Interviewer: The target is a YwqJ-related putative deaminase from Actinomycetes.

Target sequence: MLAGSTPVLVHNCGESAVEAAQGVADASASIRPSAARPAVAEAIRLPSGRVIASASVRGVQVRLHPAVSAVLSTVAPGARGVGHGKCGLAVCISQALFTGESPMGADAAAVIIRGNVEHPKHGFPVGPCDSCRSLSEHFKLNFVTDD

Starting binder: DDDDKEYLSFEDALKLLKKRASFKIVRIAIKSILAQGSDDSDKKAALEKFQAEVTKALAELKEKNKDKPKESGKISAVRQALNRYVNLRLKKLQ

This is the structural model for those sequences.
Amino acid sequence: MLAGSTPVLVHNCGESAVEAAQGVADASASIRPSAARPAVAEAIRLPSGRVIASASVRGVQVRLHPAVSAVLSTVAPGARGVGHGKCGLAVCISQALFTGESPMGADAAAVIIRGNVEHPKHGFPVGPCDSCRSLSEHFKLNFVTDD
Amino acid sequence: DDDDKEYLSFEDALKLLKKRASFKIVRIAIKSILAQGSDDSDKKAALEKFQAEVTKALAELKEKNKDKPKESGKISAVRQALNRYVNLRLKKLQ
Repeated sequence: MLAGSTPVLVHNCGESAVEAAQGVADASASIRPSAARPAVAEAIRLPSGRVIASASVRGVQVRLHPAVSAVLSTVAPGARGVGHGKCGLAVCISQALFTGESPMGADAAAVIIRGNVEHPKHGFPVGPCDSCRSLSEHFKLNFVTDD
Repeated sequence: DDDDKEYLSFEDALKLLKKRASFKIVRIAIKSILAQGSDDSDKKAALEKFQAEVTKALAELKEKNKDKPKESGKISAVRQALNRYVNLRLKKLQ
């Protein structure tokens, strides 16, 4: 995992989007205070096998790819989630697009971050928030959930 | 959060996981094993057995769903979550 930047590239042959997101969550678990700790980590695994993972962005603006911003702008204000425009999924997709790879059809995952890796919910997969759902639908992502 | 009050026996969890992969079932079953064990040795043995039996069940389920990429991918992800949760707890019980 490359320290000090978002998204974080995770190099692990055969790694799933869930595993990559869990790695970011584990790296984030010790961040204090809790207000500075991201709440969710996301990852995509591109059809090429490349994996990109990032935590949700708090207090730092990251340049999103225009295609990602366009999709996010179509979400009605009342349907926007708390992390609209700040989720790690938006960062992951932007990174793929900036490097010339299409995120279409990628596997995707989001996992919960807690302040203790042993917390029962830490690393637990969740579905995309409403804002990230629009990204998932636009790019035809295969999101791993219990649904 | 009300998931702390849920209970699922080893046998019931295994029966469910033979039919479908579920992160929630894995998590509840592991919590139930930890809540029911009389000491760390019993908890460790139960977790190891659960991990082995569920890994086998998920492998069979993955074979049955090999033609369904989404389902096959979810089964693999649940197996990885199983290993993660069990291995974290086993380290603590040592």

All structures and changes in binding here are computed, not measured.

The first mutant changes K to L at position 74 and R to A at position 84, in the binder's helix 4. Neither original residue has reliable contacts, since the starting binder's placement is uncertain. Give me a call: keep, cut, or indifferent?

Designer: Cut; predicted binding worsens. The mutant's placement is uncertain too, so contacts cannot explain why. The starting design remains the parent.

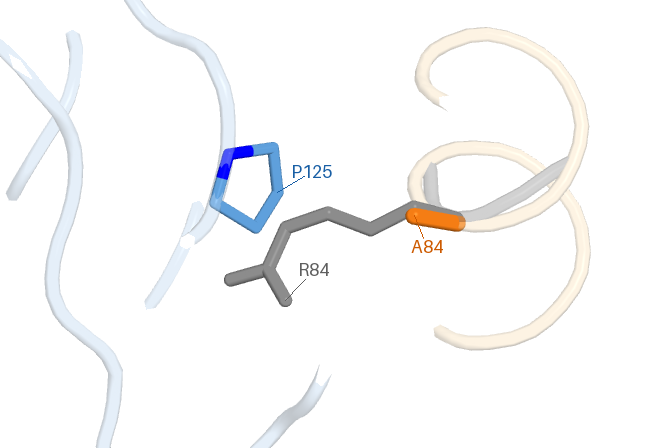
R to A at binder position 84 near target P125, with the old binder overlaid on the new pose (old side chain gray, new orange, target residues blue). Dashes in these pictures mark polar contacts in a single prediction; the text follows the consensus of the predictions, so the two can differ.

Interviewer: Next is Y to R at position 85 in helix 4, where the tyrosine has no assignable partner. Relative to the parent, is this predicted to bind tighter or looser?

Designer: Tighter, and it becomes the parent. The binder now takes a defined position, with R85 hydrogen bonding to the backbone of target P120 and lying against P120 and F124. Arginine probably suits this loop because its long stem can rest on rings while its tip reaches a backbone carbonyl.

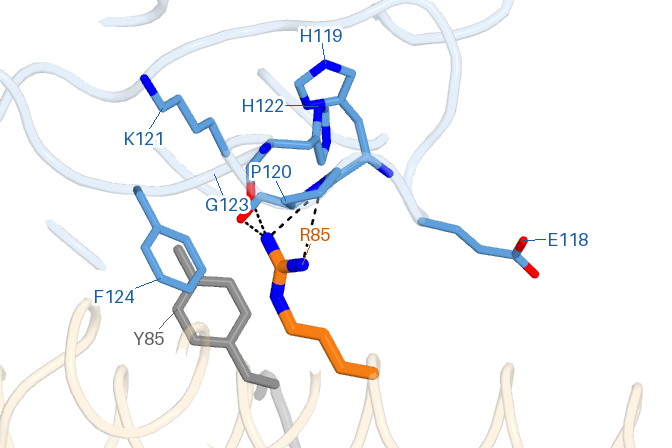
Y to R at binder position 85, beside target residues E118 through F124.

Interviewer: In helix 2, K31 makes no lasting contact with the target. In the model, does K to Y at position 31 tighten or loosen the complex?

Designer: It loosens the complex, so lysine stays. The binder can no longer be placed reliably, and no lost lysine contact accounts for that.

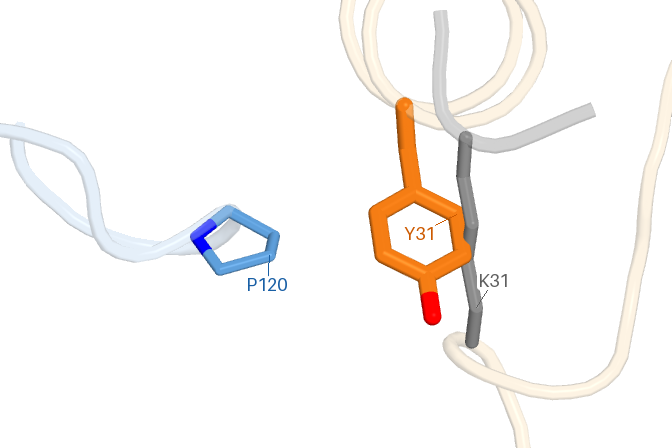
K to Y at binder position 31, near target P120.

Interviewer: K92 in helix 4 also lacks a consistent partner. What does K to A at position 92 do to predicted affinity?

Designer: Nothing meaningful, and the parent stays. Alanine doesn't engage the target either, which likely explains the indifference. Elsewhere, binder K24 merely alters its hydrogen bond to target D146.

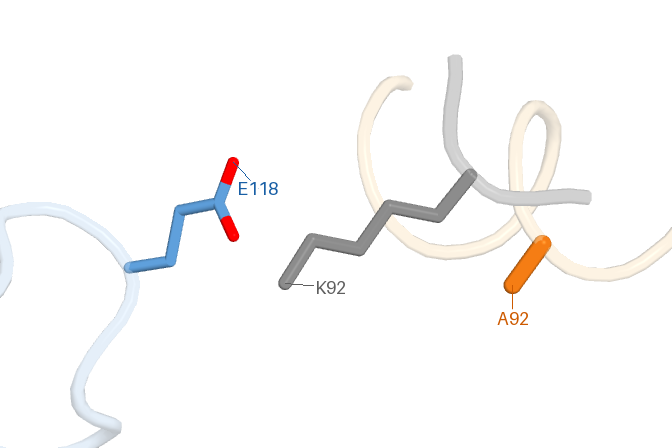
K to A at binder position 92, near target E118.

Interviewer: A81 in helix 4 rests against target F124. What's your call on A to T at position 81?

Designer: Keep; predicted binding improves greatly. T81 still touches target F124 and adds a hydrogen bond to Q22. Binder F23 shifts from target F124 to V144 and T145, and binder V26 now meets F124, though binder R20 loses its salt bridge to target D147. Threonine's methyl and hydroxyl plausibly suit this partly greasy, partly polar spot and help reseat the binder.

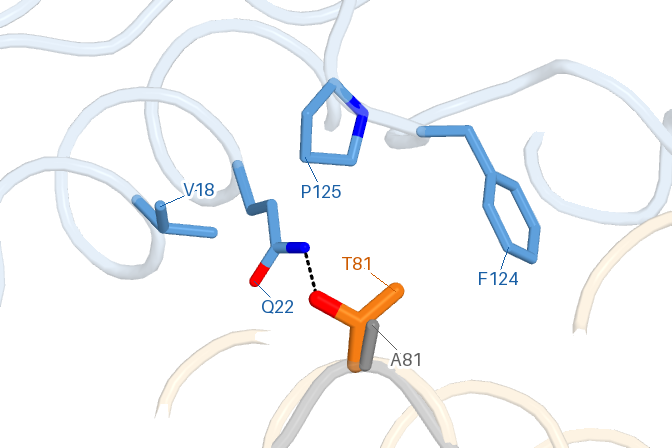
A to T at binder position 81 among target V18, Q22, F124 and P125, with the old binder overlaid on the new pose.

Interviewer: Now take R to Y at position 27 with Q to H at position 80. R27, in helix 2, lies along target P120, K121 and F124. Q80, in helix 4, hydrogen bonds to target S16 and touches E19. Is the prediction tighter or looser?

Designer: Far looser, so both are dropped. The mutant has no dependable placement. A rigid ring may follow the target loop less well than flexible arginine, but the two effects can't be separated.

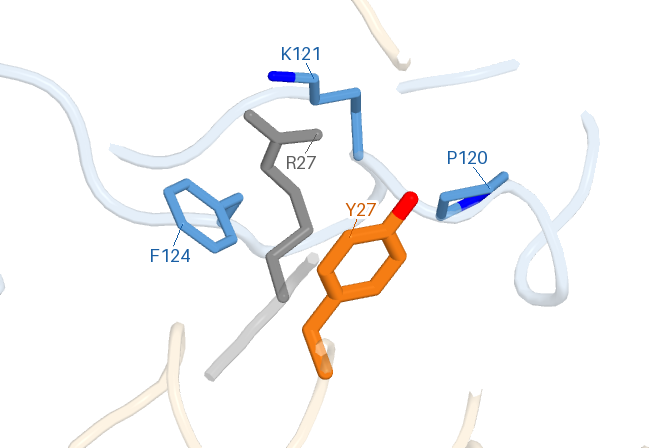
R to Y at binder position 27, beside target P120, K121 and F124.

Interviewer: In helix 4, A77 touches target V18. Binder R85 hydrogen bonds to the backbone of target V117, E118 and H119, and leans on E118, P120 and F124. Do A to I at position 77 and R to L at position 85 tighten or loosen the modelled complex?

Designer: They loosen it severely, and the parent stands. The binding arrangement becomes uncertain. Leucine cannot make arginine's side-chain hydrogen bonds, and isoleucine may crowd target V18; either could be responsible.

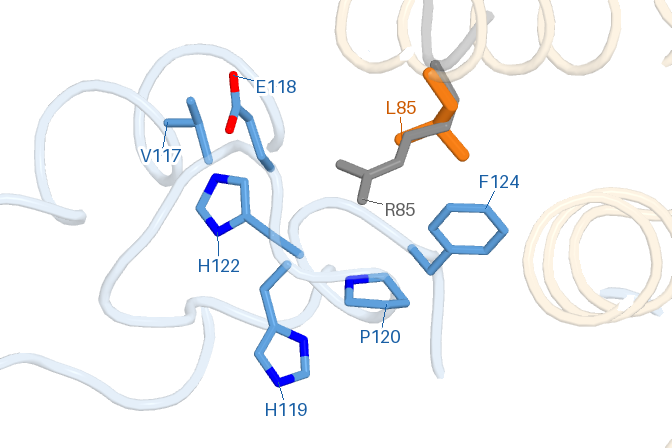
R to L at binder position 85, with target V117, E118, H119, P120, H122 and F124.

Interviewer: R84 in helix 4 touches target Q22 and forms a salt bridge with D26. What does R to Q at position 84 do to affinity?

Designer: Predicted affinity holds steady, so arginine remains. Q84 still touches target Q22 and now hydrogen bonds to it, while binder D1 gains a salt bridge to target K121. Such gains may offset losing the bridge to target D26 and some of binder R85's hydrogen bonds.

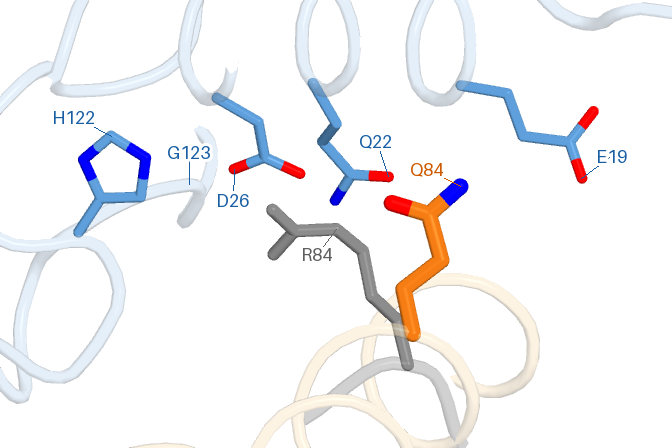
R to Q at binder position 84, near target E19, Q22 and D26.

Interviewer: This mutant combines D to Q at position 1, S to G at position 22 and L to Q at position 88. In the binder's loops, D1 grazes target H119 and S22 hydrogen bonds to target D146. L88, in helix 4, sits against target V117 and E118. Keep, cut, or indifferent?

Designer: Cut; predicted binding worsens sharply. Q1 has no regular partner, G22 only brushes target D147, and Q88 hardly reaches target V117. Binder F23 also loses its hold on target T145 and D146. Glycine may slacken the neighbouring backbone, and glutamine may suit valine poorly, but no replacement is isolated.

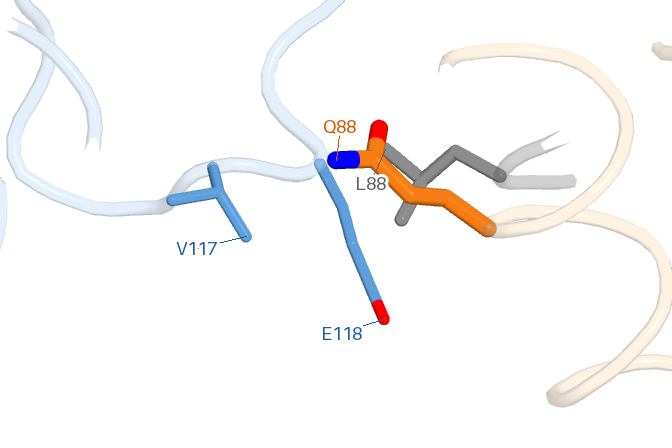
L to Q at binder position 88, beside target V117 and E118.

Interviewer: V86 in helix 4 has no persistent target contact. With V to A at position 86, is binding expected to be tighter or looser?

Designer: Neither; predicted affinity about matches the parent, which is retained. A86 also stays off the target, so trimming this side chain probably matters little to the interface.

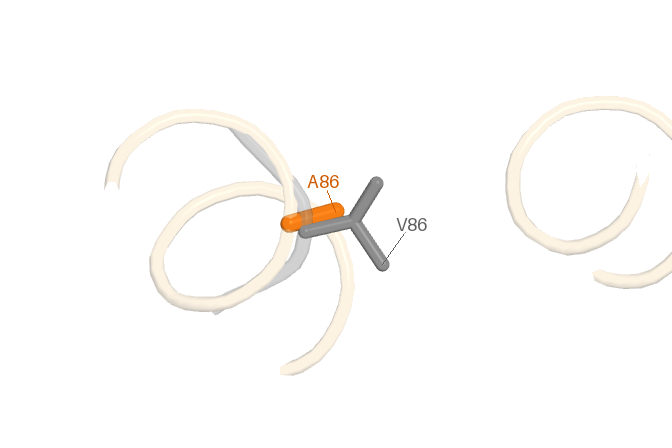
V to A at binder position 86, with no target residue close enough to draw.

Interviewer: F10 in helix 1 doesn't engage the target. F23 in helix 2 nestles against target P125, V144, T145 and D146, with a backbone hydrogen bond to D146. Do F to L at position 10 and F to Y at position 23 tighten or loosen the modelled complex?

Designer: They loosen it greatly, and neither is kept. L10 remains off the interface. Y23 retains the hydrogen bond and touches target P125 and V144, but no longer lies against T145 or D146. That makes position 23 the likelier cause, though this pair alone can't establish it.

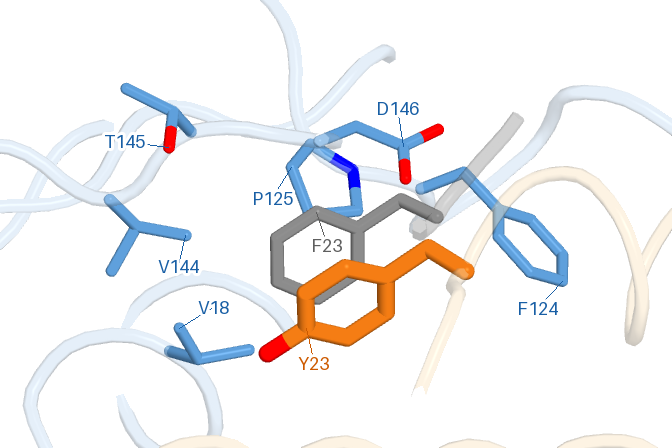
F to Y at binder position 23, among target P125, V144, T145 and D146.

Interviewer: Starting from those same phenylalanine contacts, what does F to Y at position 23 do to predicted affinity on its own?

Designer: It lowers it greatly, so phenylalanine stays. Y23 keeps most partners but loses target T145, while binder S22 and K74 lose their bonds to target D146. One added hydroxyl is enough, probably because this snug, largely nonpolar site accommodates it poorly.

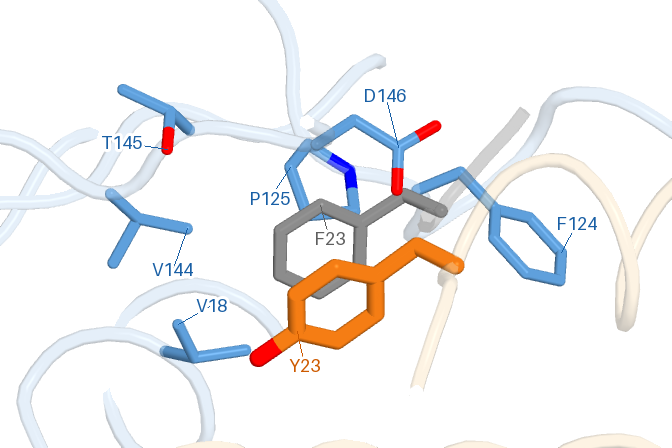
F to Y at binder position 23, with target V18, F124, P125 and V144 through D146.

Interviewer: Next come K to Y at position 31 and Q to F at position 80. In this parent, K31 touches target P120, while Q80 hydrogen bonds to target S16 and contacts E19. Your call?

Designer: Keep both; predicted binding improves. Y31 rests on target P120, and F80 lies against target E19 and Q22. Binder R85 trades its backbone bonds to target V117 through H119 for a salt bridge with D26. The phenyl ring may cover the target helix's side-chain stems well. Since Y31 alone hurt an earlier parent, F80 is a tempting explanation, but the background has changed, so the credit remains uncertain.

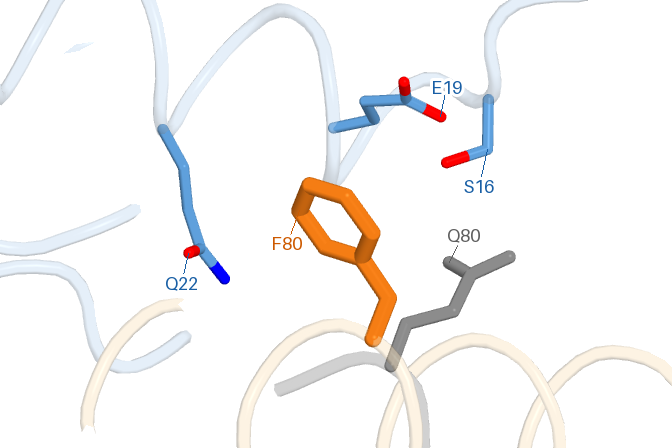
Q to F at binder position 80, near target S16, E19 and Q22.

Interviewer: Binder F23 still sits against target P125 and V144 through D146, and binder K74 forms a salt bridge with that aspartate. In the model, do F to Y at position 23 and K to R at position 74 tighten or loosen the complex?

Designer: They loosen it drastically, and the parent is unchanged. No trustworthy placement emerges. Tyrosine's earlier effect could explain this, so it says little about arginine.

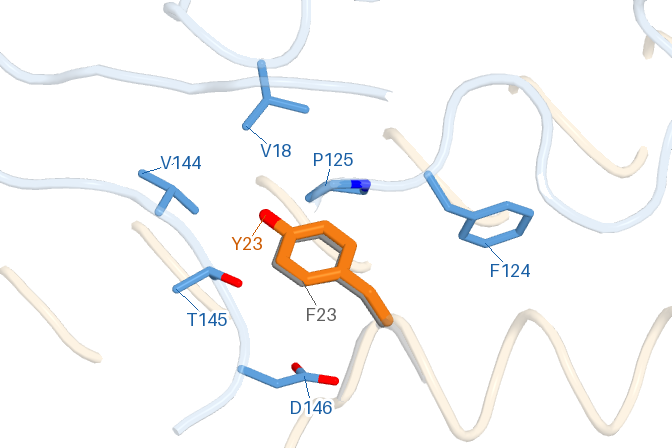
F to Y at binder position 23 near target P125, V144 and D146, with the mutant overlaid on the earlier design's pose.

Interviewer: Consider S to D at position 22, E to T at position 71 and L to I at position 88. Loop residue S22 hydrogen bonds to target D146. In helix 4, E71 has no stable partner, and L88 now only skims target D26, V117 and E118. What happens to predicted affinity?

Designer: It rises, and all three are kept. I88 settles against target V117, and binder S76 and F80 gain contact with target E15, though F80 leaves target Q22. T71 stays off the target, while D22 sits near target D146, where like charges should repel. Better packing may outweigh that cost, but no single replacement can be credited.

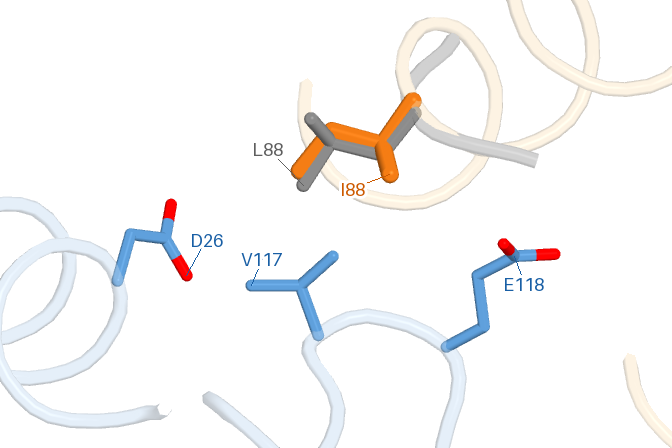
L to I at binder position 88, near target D26, V117 and E118.

Interviewer: Which design is best overall?

Designer: That mutant, which is predicted to bind far better than the start, with a confidently modelled interface. It carries D22, Y31, T71, F80, T81, R85 and I88.

Final binder: DDDDKEYLSFEDALKLLKKRADFKIVRIAIYSILAQGSDDSDKKAALEKFQAEVTKALAELKEKNKDKPKTSGKISAVRFTLNRRVNIRLKKLQ

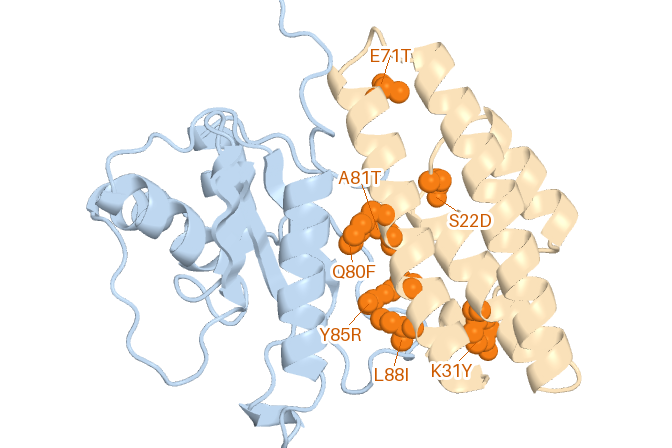
The whole final complex, with the target pale blue, the binder pale orange and side chains that differ from the start as orange spheres.

Interviewer: What does this target want from a binder?

Designer: The predictions favor helices 2 and 4 gathered around target F124. The clearest preferences on the binder are phenylalanine at 23 against target P125 and V144, threonine at 81 linking target Q22 and F124, and arginine at 85 reaching the target's loop backbone and D26.

Support is less direct for aromatic rings at binder positions 31 and 80, arginine at 27, a small side chain at 77 and a nonpolar one at 88, because it comes from combined replacements. Positions 86 and 92 tolerate alanine, and 84 tolerates glutamine, at least in earlier parents.

Above all, the predictions argue against tyrosine at 23. They also disfavor combinations that remove arginine from 27 or 85, or that include glycine at 22 and glutamine at 88.